# A minibinder against a Bacteroidota pyrophosphokinase

The target is 2-amino-4-hydroxy-6-hydroxymethyldihydropteridine pyrophosphokinase, a folate biosynthesis enzyme, from Bacteroidota. The site comprises an exposed β-strand, a neighbouring helix and nearby loops. A 70-residue minibinder pairs its first strand with the target's.

Target sequence: MLFRTVYIGVGSNLGERKAILEEGIALLERELVEIKSIKSLTESPIYETQAWGMPEGTPAFLNLVVAIETDLELEDLLKILLEVEKECGRKRSETEGYSDRTLDLDILLDGDTTLKTSDLEIPHPRLSERRFVLQPLADLDSGMVIPGSGMSVGEALEVCPKEPEVRLF

Starting binder: MDYAPPYVRIKKDPKKPTPLYSIRLPLYKKIDGKPVLVGYLEYEMPESEYSEEEYEKGKEFLKKLYEKIK

Backbone model:
């Protein structure tokens, strides 16, 4: 497969959120380097979004988007993302007592690809409705057209719901 | 020790005047017959100076540096 850019949403709302995001990105980077399937990795800024409309006491989310230039098939990339999520959920128990940790890695976009399988939907199904995804994605490429929508990322950001508010972290 | 194809690492940080593009040359050793990542050589430039041509020059610089220190 030829190298192309794949966009991945990265999020956490439990534990040491920033450290968890950084650890997840570092593990993903290492995996891709070791199998020689990376030409670039770009991180957006990190954003914080309050948990409006969620159960009381839900912690605020931290989110960013990474752009990875890779030649991996999406199925193989998904397997790596799942392994990274699992690793980040386990590591705290060795150095501290148990506490809840979450790391969410989602494939958002892969160029003009449209795909829906039991395990994966590209573009991500609510991408155009989620300011916390669109804002960091726009930092990376606001002119990119979202397949099937007829809108660029920047255009989608203009019209998507303003709530919950997304603030630079 | 050996090296693998270089790649670029970019972090967009609004607290910095321009993003830095970091060209990384991964370094490997074989341990028990398996290639293991043991480090990187890095060459950085601001986004304003980055281009495909500058990437190729940075890549060649890192390979020459590796030959001098291996």
């Amino acid at each position: 497969m030829l190298f192309r850019t794949v966009y991945i949403g990265v999020g956490s709302n439990l534990g040491e959120r920033k450290a968890i995001l950084e650890e997840g990105i570092a593990l993903l980077e290492r995996e891709l380097v070791e199998i020689k399937s990376i030409k670039s990795l770009t991180e957006s800024p990190i954003y914080e979004t309050q948990a409006w409309g969620m159960p009381e006491g839900t912690p605020a989310f931290l989110n960013l988007v990474v752009a990875i230039e890779t030649d991996l098939e999406l199925e193989d990339l998904l397997k790596i993302l799942l392994e990274v999520e699992k690793e980040c959920g386990r590591k705290r128990s060795e150095t501290e007592g148990y506490s809840d940790r979450t790391l969410d890695l989602d494939i958002l976009l892969d160029g003009d690809t449209t795909l829906k399988t039991s395990d994966l939907e590209i573009p991500h199904p609510r991408l155009s409705e989620r300011r916390f995804v669109l804002q960091p994605l726009a930092d990376l490429d606001s002119g990119m057209v979202i397949p099937g929508s007829g809108m660029s990322v920047g255009e989608a950001l203009e019209v998507c719901p303003k709530e919950p508010e997304v603030r630079l972290f | 020790m050996d090296y693998a194809p270089p790649y670029v690492r970019i972090k967009k940080d609004p607290k910095k005047p321009t993003p830095l593009y970091s060209i990384r040359l991964p370094l490997y050793k074989k341990i028990d017959g398996k290639p293991v990542l043991v480090g990187y050589l890095e060459y950085e430039m601001p986004e304003s100076e980055y281009s495909e041509e500058e990437y190729e020059k940075g890549k060649e610089f890192l390979k020459k540096l590796y030959e001098k220190i291996k």

All structures and binding effects here, however plausible, are computed and have not been measured. Mutations are made in the working design, the best binder so far.

## Design 1

The pair p.Lys15Asn/p.Lys29Arg replaces binder lysines in a loop and the second strand, neither in steady contact with the target. Introducing it leaves predicted affinity about the same, and the starting binder remains the working design. Asn15 only grazes target Leu168 and binder Arg29 finds no lasting partner, which probably explains the tolerance.

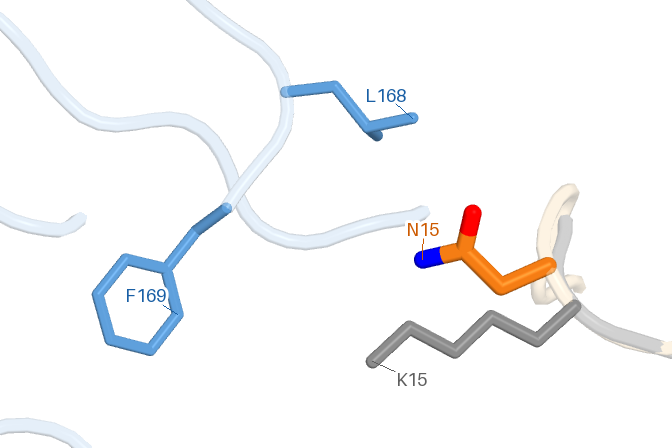
The p.Lys15Asn site, with the old side chain gray, the new one orange, and target Leu168 and Phe169 blue. Here and below, any dashes link polar atoms that lie close in one sampled model; the text follows the consensus of the predictions, so the two can differ.

## Design 2

In the first strand, p.Ile10Leu/p.Lys12Glu replaces an isoleucine resting on target Thr42 and a lysine lying along target Thr42 to Pro45 and Leu140. With both present, the binder's hold is expected to loosen. Backbone pairing survives, but Glu12 loses target Thr42 and Leu140, and its charge may be unwelcome beside target Glu43. Leu10 keeps the old contacts, though it could share the cost.

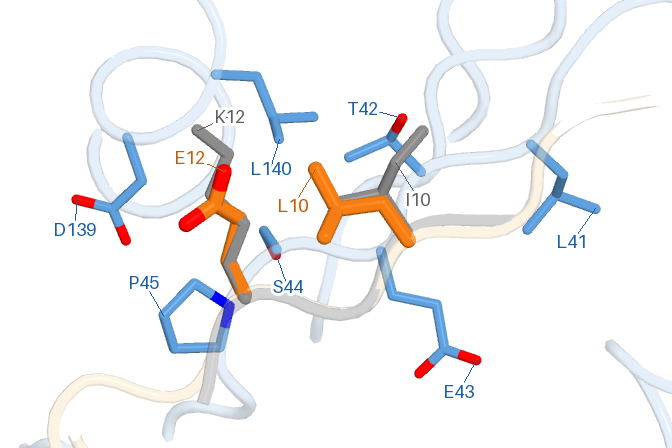
Mutations p.Ile10Leu/p.Lys12Glu beside target Leu41 to Pro45 and Leu140.

## Design 3

Next comes p.Tyr7Arg/p.Arg9Lys. Binder Tyr7 hydrogen-bonds to target Glu29 and touches target Val33, Ile38 and Lys39, while Arg9 forms salt bridges with target Glu29 and Glu43. Versus the working design, this pair is predicted to bind far worse. The binder docks differently, with Arg7 taking over both salt bridges and Lys9 merely resting against target Glu43. Pairing the same charges from another position apparently cannot replace the original arrangement.

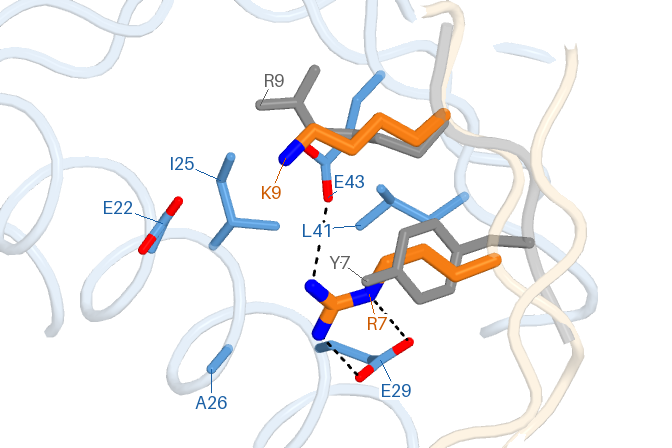
Mutations p.Tyr7Arg/p.Arg9Lys near target Glu29, Leu41 and Glu43, with the old binder overlaid on the new pose.

## Design 4

The pair p.Lys11Pro/p.Leu37Phe alters a first-strand lysine touching target Glu43 and a third-strand leucine against target helix residues Arg30, Val33 and Glu34. Introducing it sharply lowers predicted affinity. No reliable bound arrangement emerges. Proline may distort the pairing strand, or phenylalanine may crowd the helix.

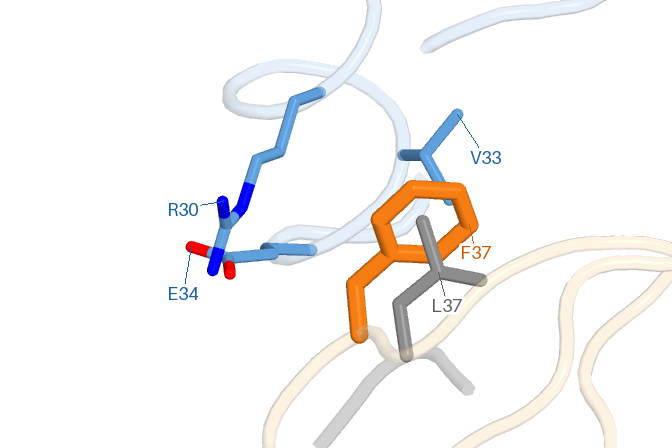
The p.Leu37Phe site with target Arg30, Val33 and Glu34.

## Design 5

With p.Tyr7Ile/p.Arg9Met, hydrophobic side chains replace two polar partners of target Glu29. Provided both are present, the modelled hold loosens. Each new residue still lies against that glutamate, but the hydrogen bond from position 7 and both salt bridges from position 9 disappear. A new bond from binder Tyr40 to target Glu29 seems insufficient compensation.

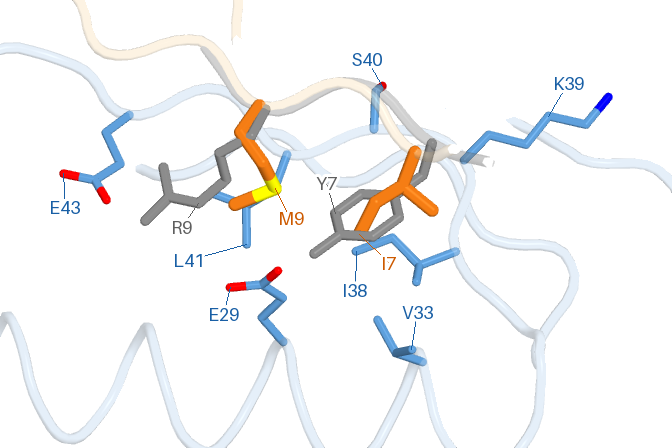
Mutations p.Tyr7Ile/p.Arg9Met among target Glu29, Ile38, Leu41 and Glu43.

## Design 6

Here p.Arg9Tyr/p.Ile10Leu changes the bridging arginine and its neighbour on target Thr42. Against the working design, predicted binding is much worse. Leu10 preserves the backbone pairing, and Tyr9 hydrogen-bonds to target Glu43. The likely cost is the loss of a positive charge between two carboxylates.

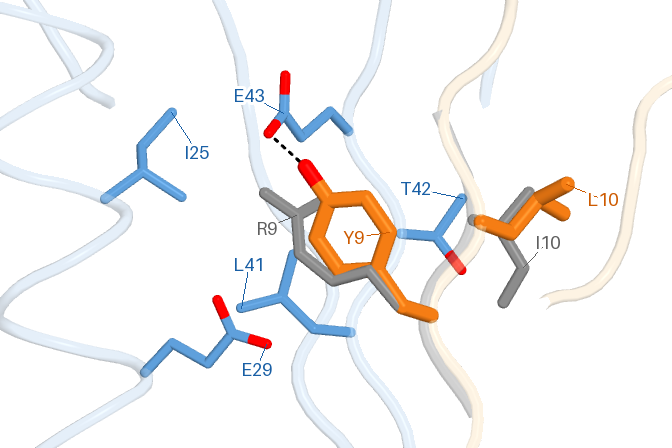
Mutations p.Arg9Tyr/p.Ile10Leu facing target Glu29 and Leu41 to Glu43.

## Design 7

The pair p.Pro14Met/p.Arg24Asp replaces a loop proline against target Pro45 and Leu168, and a second-strand arginine salt-bridged to target Glu29. Introducing it greatly reduces computed affinity. Met14 keeps the proline's partners, whereas Asp24 has none. Reversing a charge near the glutamate is the likelier cause, although a more flexible loop could contribute.

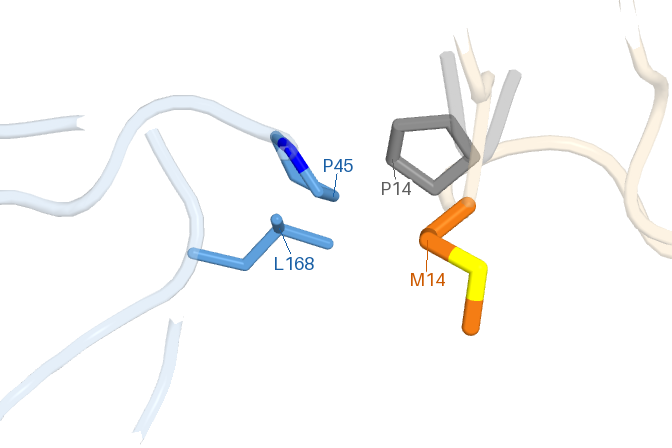
The p.Pro14Met site with target Pro45 and Leu168.

## Design 8

In p.Lys11Arg/p.Lys12Trp, both original lysines touch target Glu43, and Lys12 also pairs with its backbone. With these mutations, the hold is predicted to weaken. Arg11 only brushes that glutamate, Trp12 retains just target Pro45, and binder Pro14 loses its contacts. The bulky indole may lift this end of the strand away.

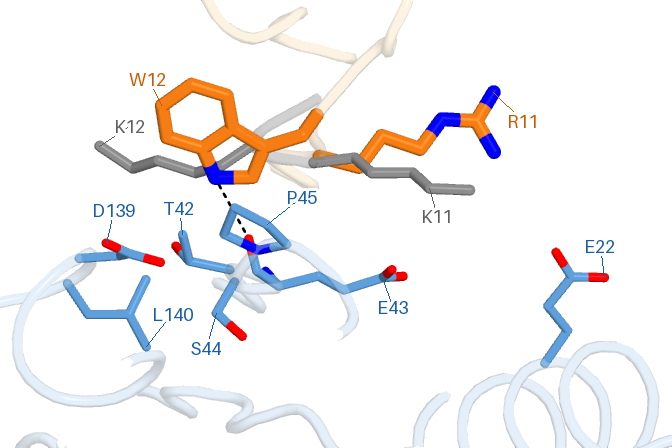
Mutations p.Lys11Arg/p.Lys12Trp near target Thr42 to Pro45 and Leu140.

## Design 9

The pair p.Tyr7Thr/p.Arg9Tyr exchanges the ring bonded to target Glu29 and the arginine spanning target Glu29 and Glu43. Compared with the working design, it binds far worse in the prediction. Thr7 reaches only target Ile38 and Lys39, while Tyr9 hydrogen-bonds to target Glu43. Target Glu29 thus loses two polar partners, a plausible source of the drop.

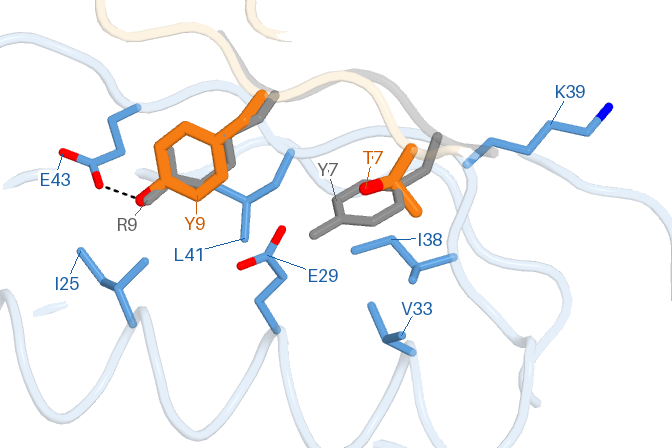
Mutations p.Tyr7Thr/p.Arg9Tyr with target Glu29, Ile38, Lys39 and Glu43.

## Design 10

With p.Lys11Arg/p.Lys12Arg, the two lysines beside target Glu43 change shape but keep their charge. Introducing them lowers predicted affinity steeply. Arg12 retains the backbone bond but leaves target Ser44 and Pro45, and binder Arg9 sits less closely against target Glu43. Positive charge alone appears insufficient here, though the contacts do not fully explain so large a loss.

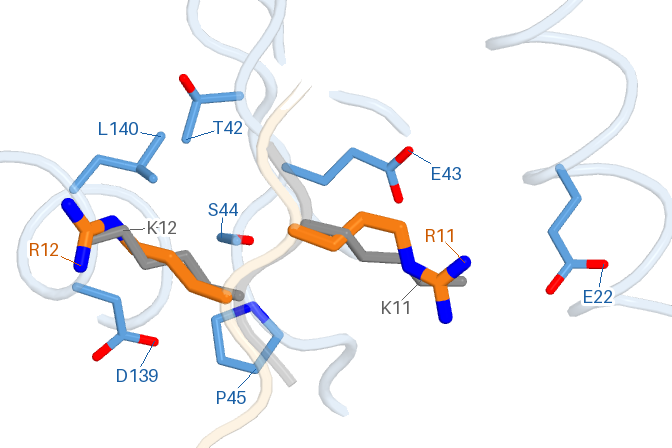
Mutations p.Lys11Arg/p.Lys12Arg alongside target Thr42 to Pro45 and Leu140.

## Design 11

The pair p.Pro6Ala/p.Tyr7His changes a loop proline that grazes target Ile38 and the tyrosine bonded to target Glu29. Provided both are present, the hold is expected to tighten, and this becomes the working design. His7 keeps the hydrogen bond and contact with target Ile38 and Lys39, giving up target Val33. Ala6 makes no lasting contact. A smaller ring may fit better, or alanine may relax the entry into the strand; their effects cannot be separated.

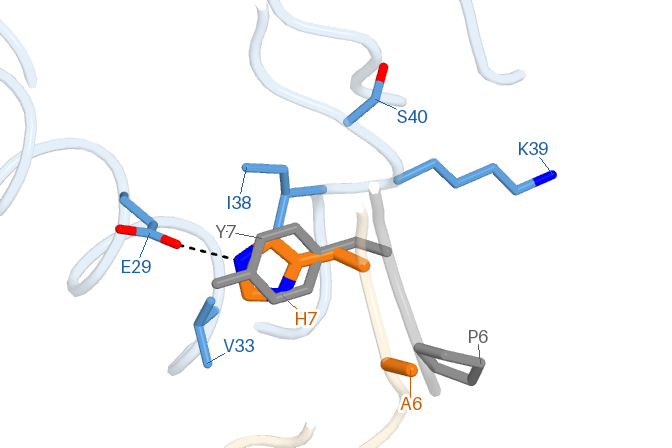
Mutations p.Pro6Ala/p.Tyr7His beside target Glu29, Val33, Ile38 and Lys39.

## Design 12

Next, p.His7Phe/p.Lys12Arg replaces the histidine bonded to target Glu29 and a lysine now resting on target Thr42 and Leu140. Versus the working design, predicted binding is worse. Phe7 fills a similar space but cannot make the hydrogen bond, and Arg12 keeps only its backbone pairing. Either loss could be responsible.

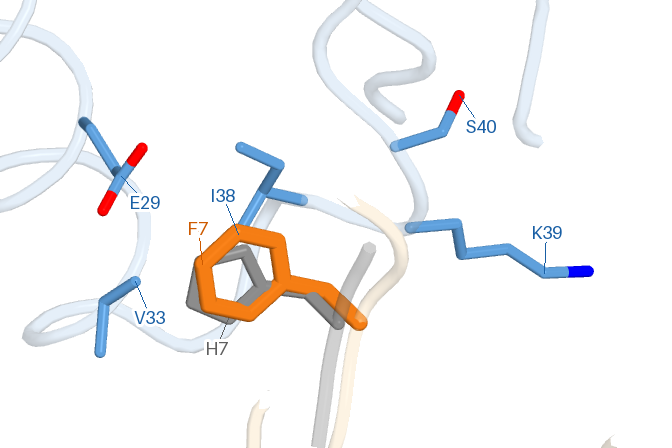
The p.His7Phe site with target Glu29, Val33, Ile38 and Lys39.

## Design 13

The pair p.Pro26Ile/p.Leu37Lys faces the helix, where binder Pro26 touches target Val33 and Leu37 touches target Arg30. Introducing it cuts modelled affinity substantially. Ile26 maintains its contact, but Lys37 scarcely reaches the arginine. Like charges may repel, and removing proline could also reshape the binder's second strand.

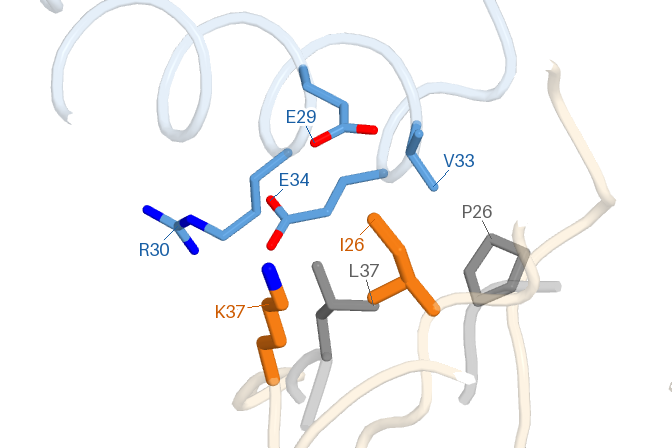
Mutations p.Pro26Ile/p.Leu37Lys opposite target Arg30, Val33 and Glu34.

## Design 14

In the binder loop, p.Lys15Asn/p.Lys16Thr replaces one lysine that brushes target Phe169 and another with no stable partner. With both present, the predicted hold stays about level, and the working design is unchanged. Neither new residue engages the target steadily, suggesting these side chains contribute little.

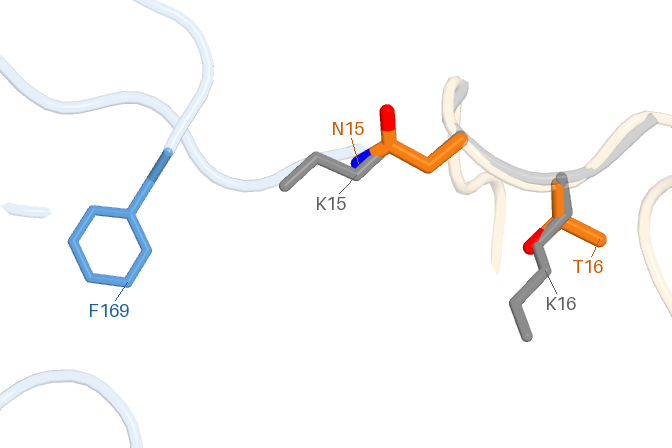
Mutations p.Lys15Asn/p.Lys16Thr near target Phe169.

## Design 15

The pair p.Lys12Asn/p.Tyr28Leu changes the lysine on target Thr42 and Leu140, and a second-strand tyrosine skimming target Val33 and Glu34. Against the working design, it is predicted to bind better, and both mutations are carried forward. Asn12 keeps its backbone pairing with target Glu43, adds another hydrogen bond to that backbone, and touches target Ser44 and Pro45. Leu28 stays peripheral, but binder Leu37 gains packing and a backbone hydrogen bond with target Glu34. Either region may supply the gain.

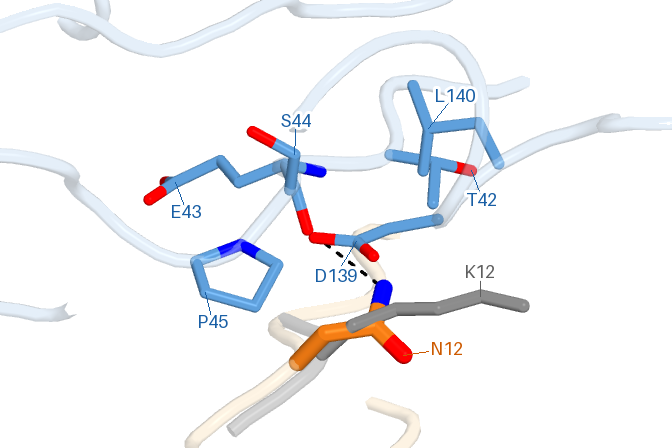
The p.Lys12Asn site with target Thr42 to Pro45 and Leu140.

## Design 16

With p.Arg9Pro/p.Arg24Lys, both arginines salt-bridged to target Glu29 are replaced. Introducing the pair drastically lowers predicted affinity. No dependable docking is found. Proline removes the charge at position 9 and probably disturbs the middle of the pairing strand.

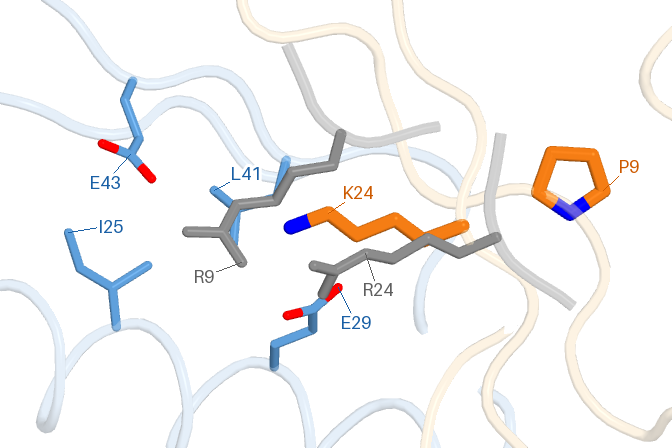
The p.Arg9Pro/p.Arg24Lys variant overlaid on the earlier pose, near target Glu29, Leu41 and Glu43.

## Design 17

The pair p.Asp2Glu/p.Arg24Lys changes an aspartate without steady contacts and the second-strand partner of target Glu29. Provided both are present, the hold is expected to stay much the same, so neither is adopted. Glu2 remains free, and Lys24 preserves the salt bridge. Either positive residue seems adequate here, which points to proline as the main problem in design 16.

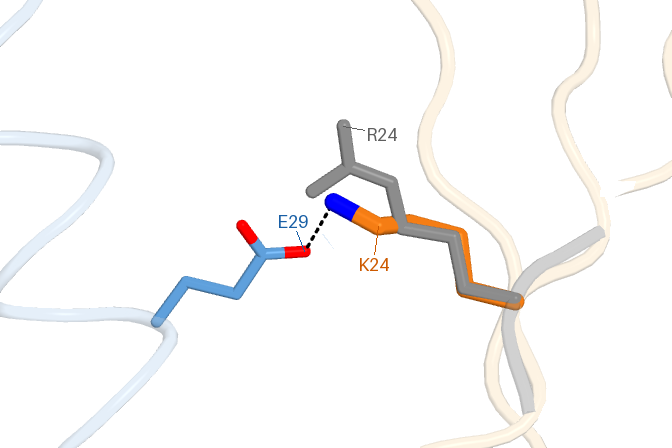
The p.Arg24Lys site with target Glu29.

## Design 18

In p.His7Ser/p.Lys16Asp, the original residues are the histidine against target Glu29, Ile38 and Lys39, and an unengaged loop lysine. Versus the working design, computed binding is far worse. Ser7 touches only target Lys39, binder Tyr40 leaves target Glu29, and Asp16 has no steady partner. Serine is probably too short to reach the glutamate, though the loop's charge reversal may also matter.

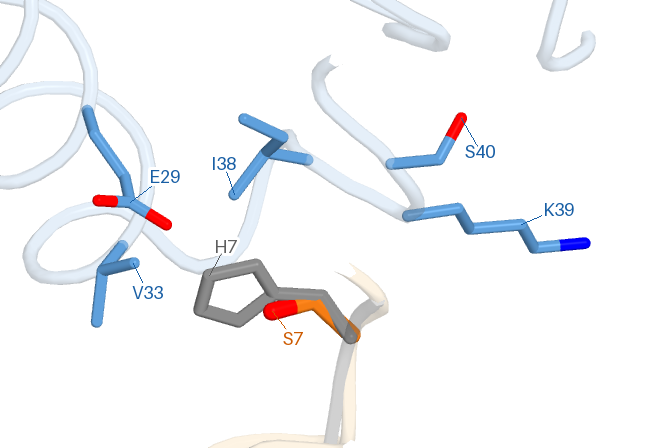
The p.His7Ser site with target Glu29, Ile38 and Lys39.

## What the target wants

The best binder is design 15, which carries p.Pro6Ala/p.Tyr7His/p.Lys12Asn/p.Tyr28Leu. Its interface is confidently modelled, and it is predicted to bind far better than the start.

Final binder: MDYAPAHVRIKNDPKKPTPLYSIRLPLLKKIDGKPVLVGYLEYEMPESEYSEEEYEKGKEFLKKLYEKIK

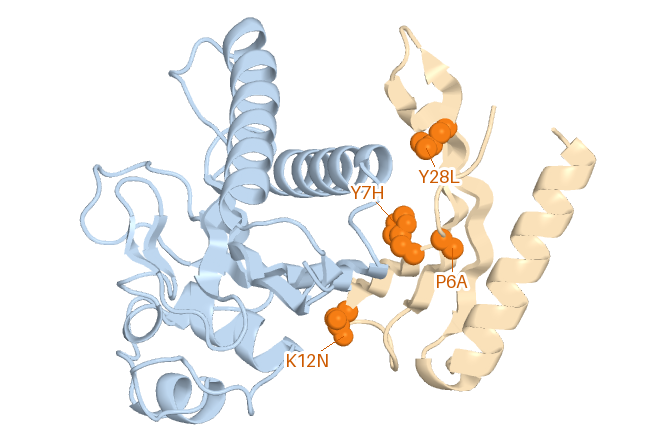
The final complex, with the target pale blue, the binder pale orange, and side chains that differ from the start as orange spheres.

The predictions favor an undistorted strand in which binder residues 8, 10 and 12 pair with the backbone of target Lys39, Leu41 and Glu43. They also favor surrounding target Glu29 with a hydrogen-bonding ring at binder position 7, arginine or lysine at 24, and an arginine at 9 that also reaches target Glu43. The best combination has histidine at 7 alongside Ala6, and a compact, neutral asparagine at 12 alongside Leu28. Binder Pro26 and Leu37 provide nonpolar packing against the helix, while Pro14 covers target Pro45 and Leu168.

Binder positions 2, 15, 16 and 29 tolerate at least some polar substitutions. Because mutations come in pairs, individual penalties are inferred. The predictions argue against proline within the first strand, short or purely hydrophobic residues at 7, replacing Arg9, tryptophan or arginine at 12, acidic residues at 12 or 24, and a positive charge at 37.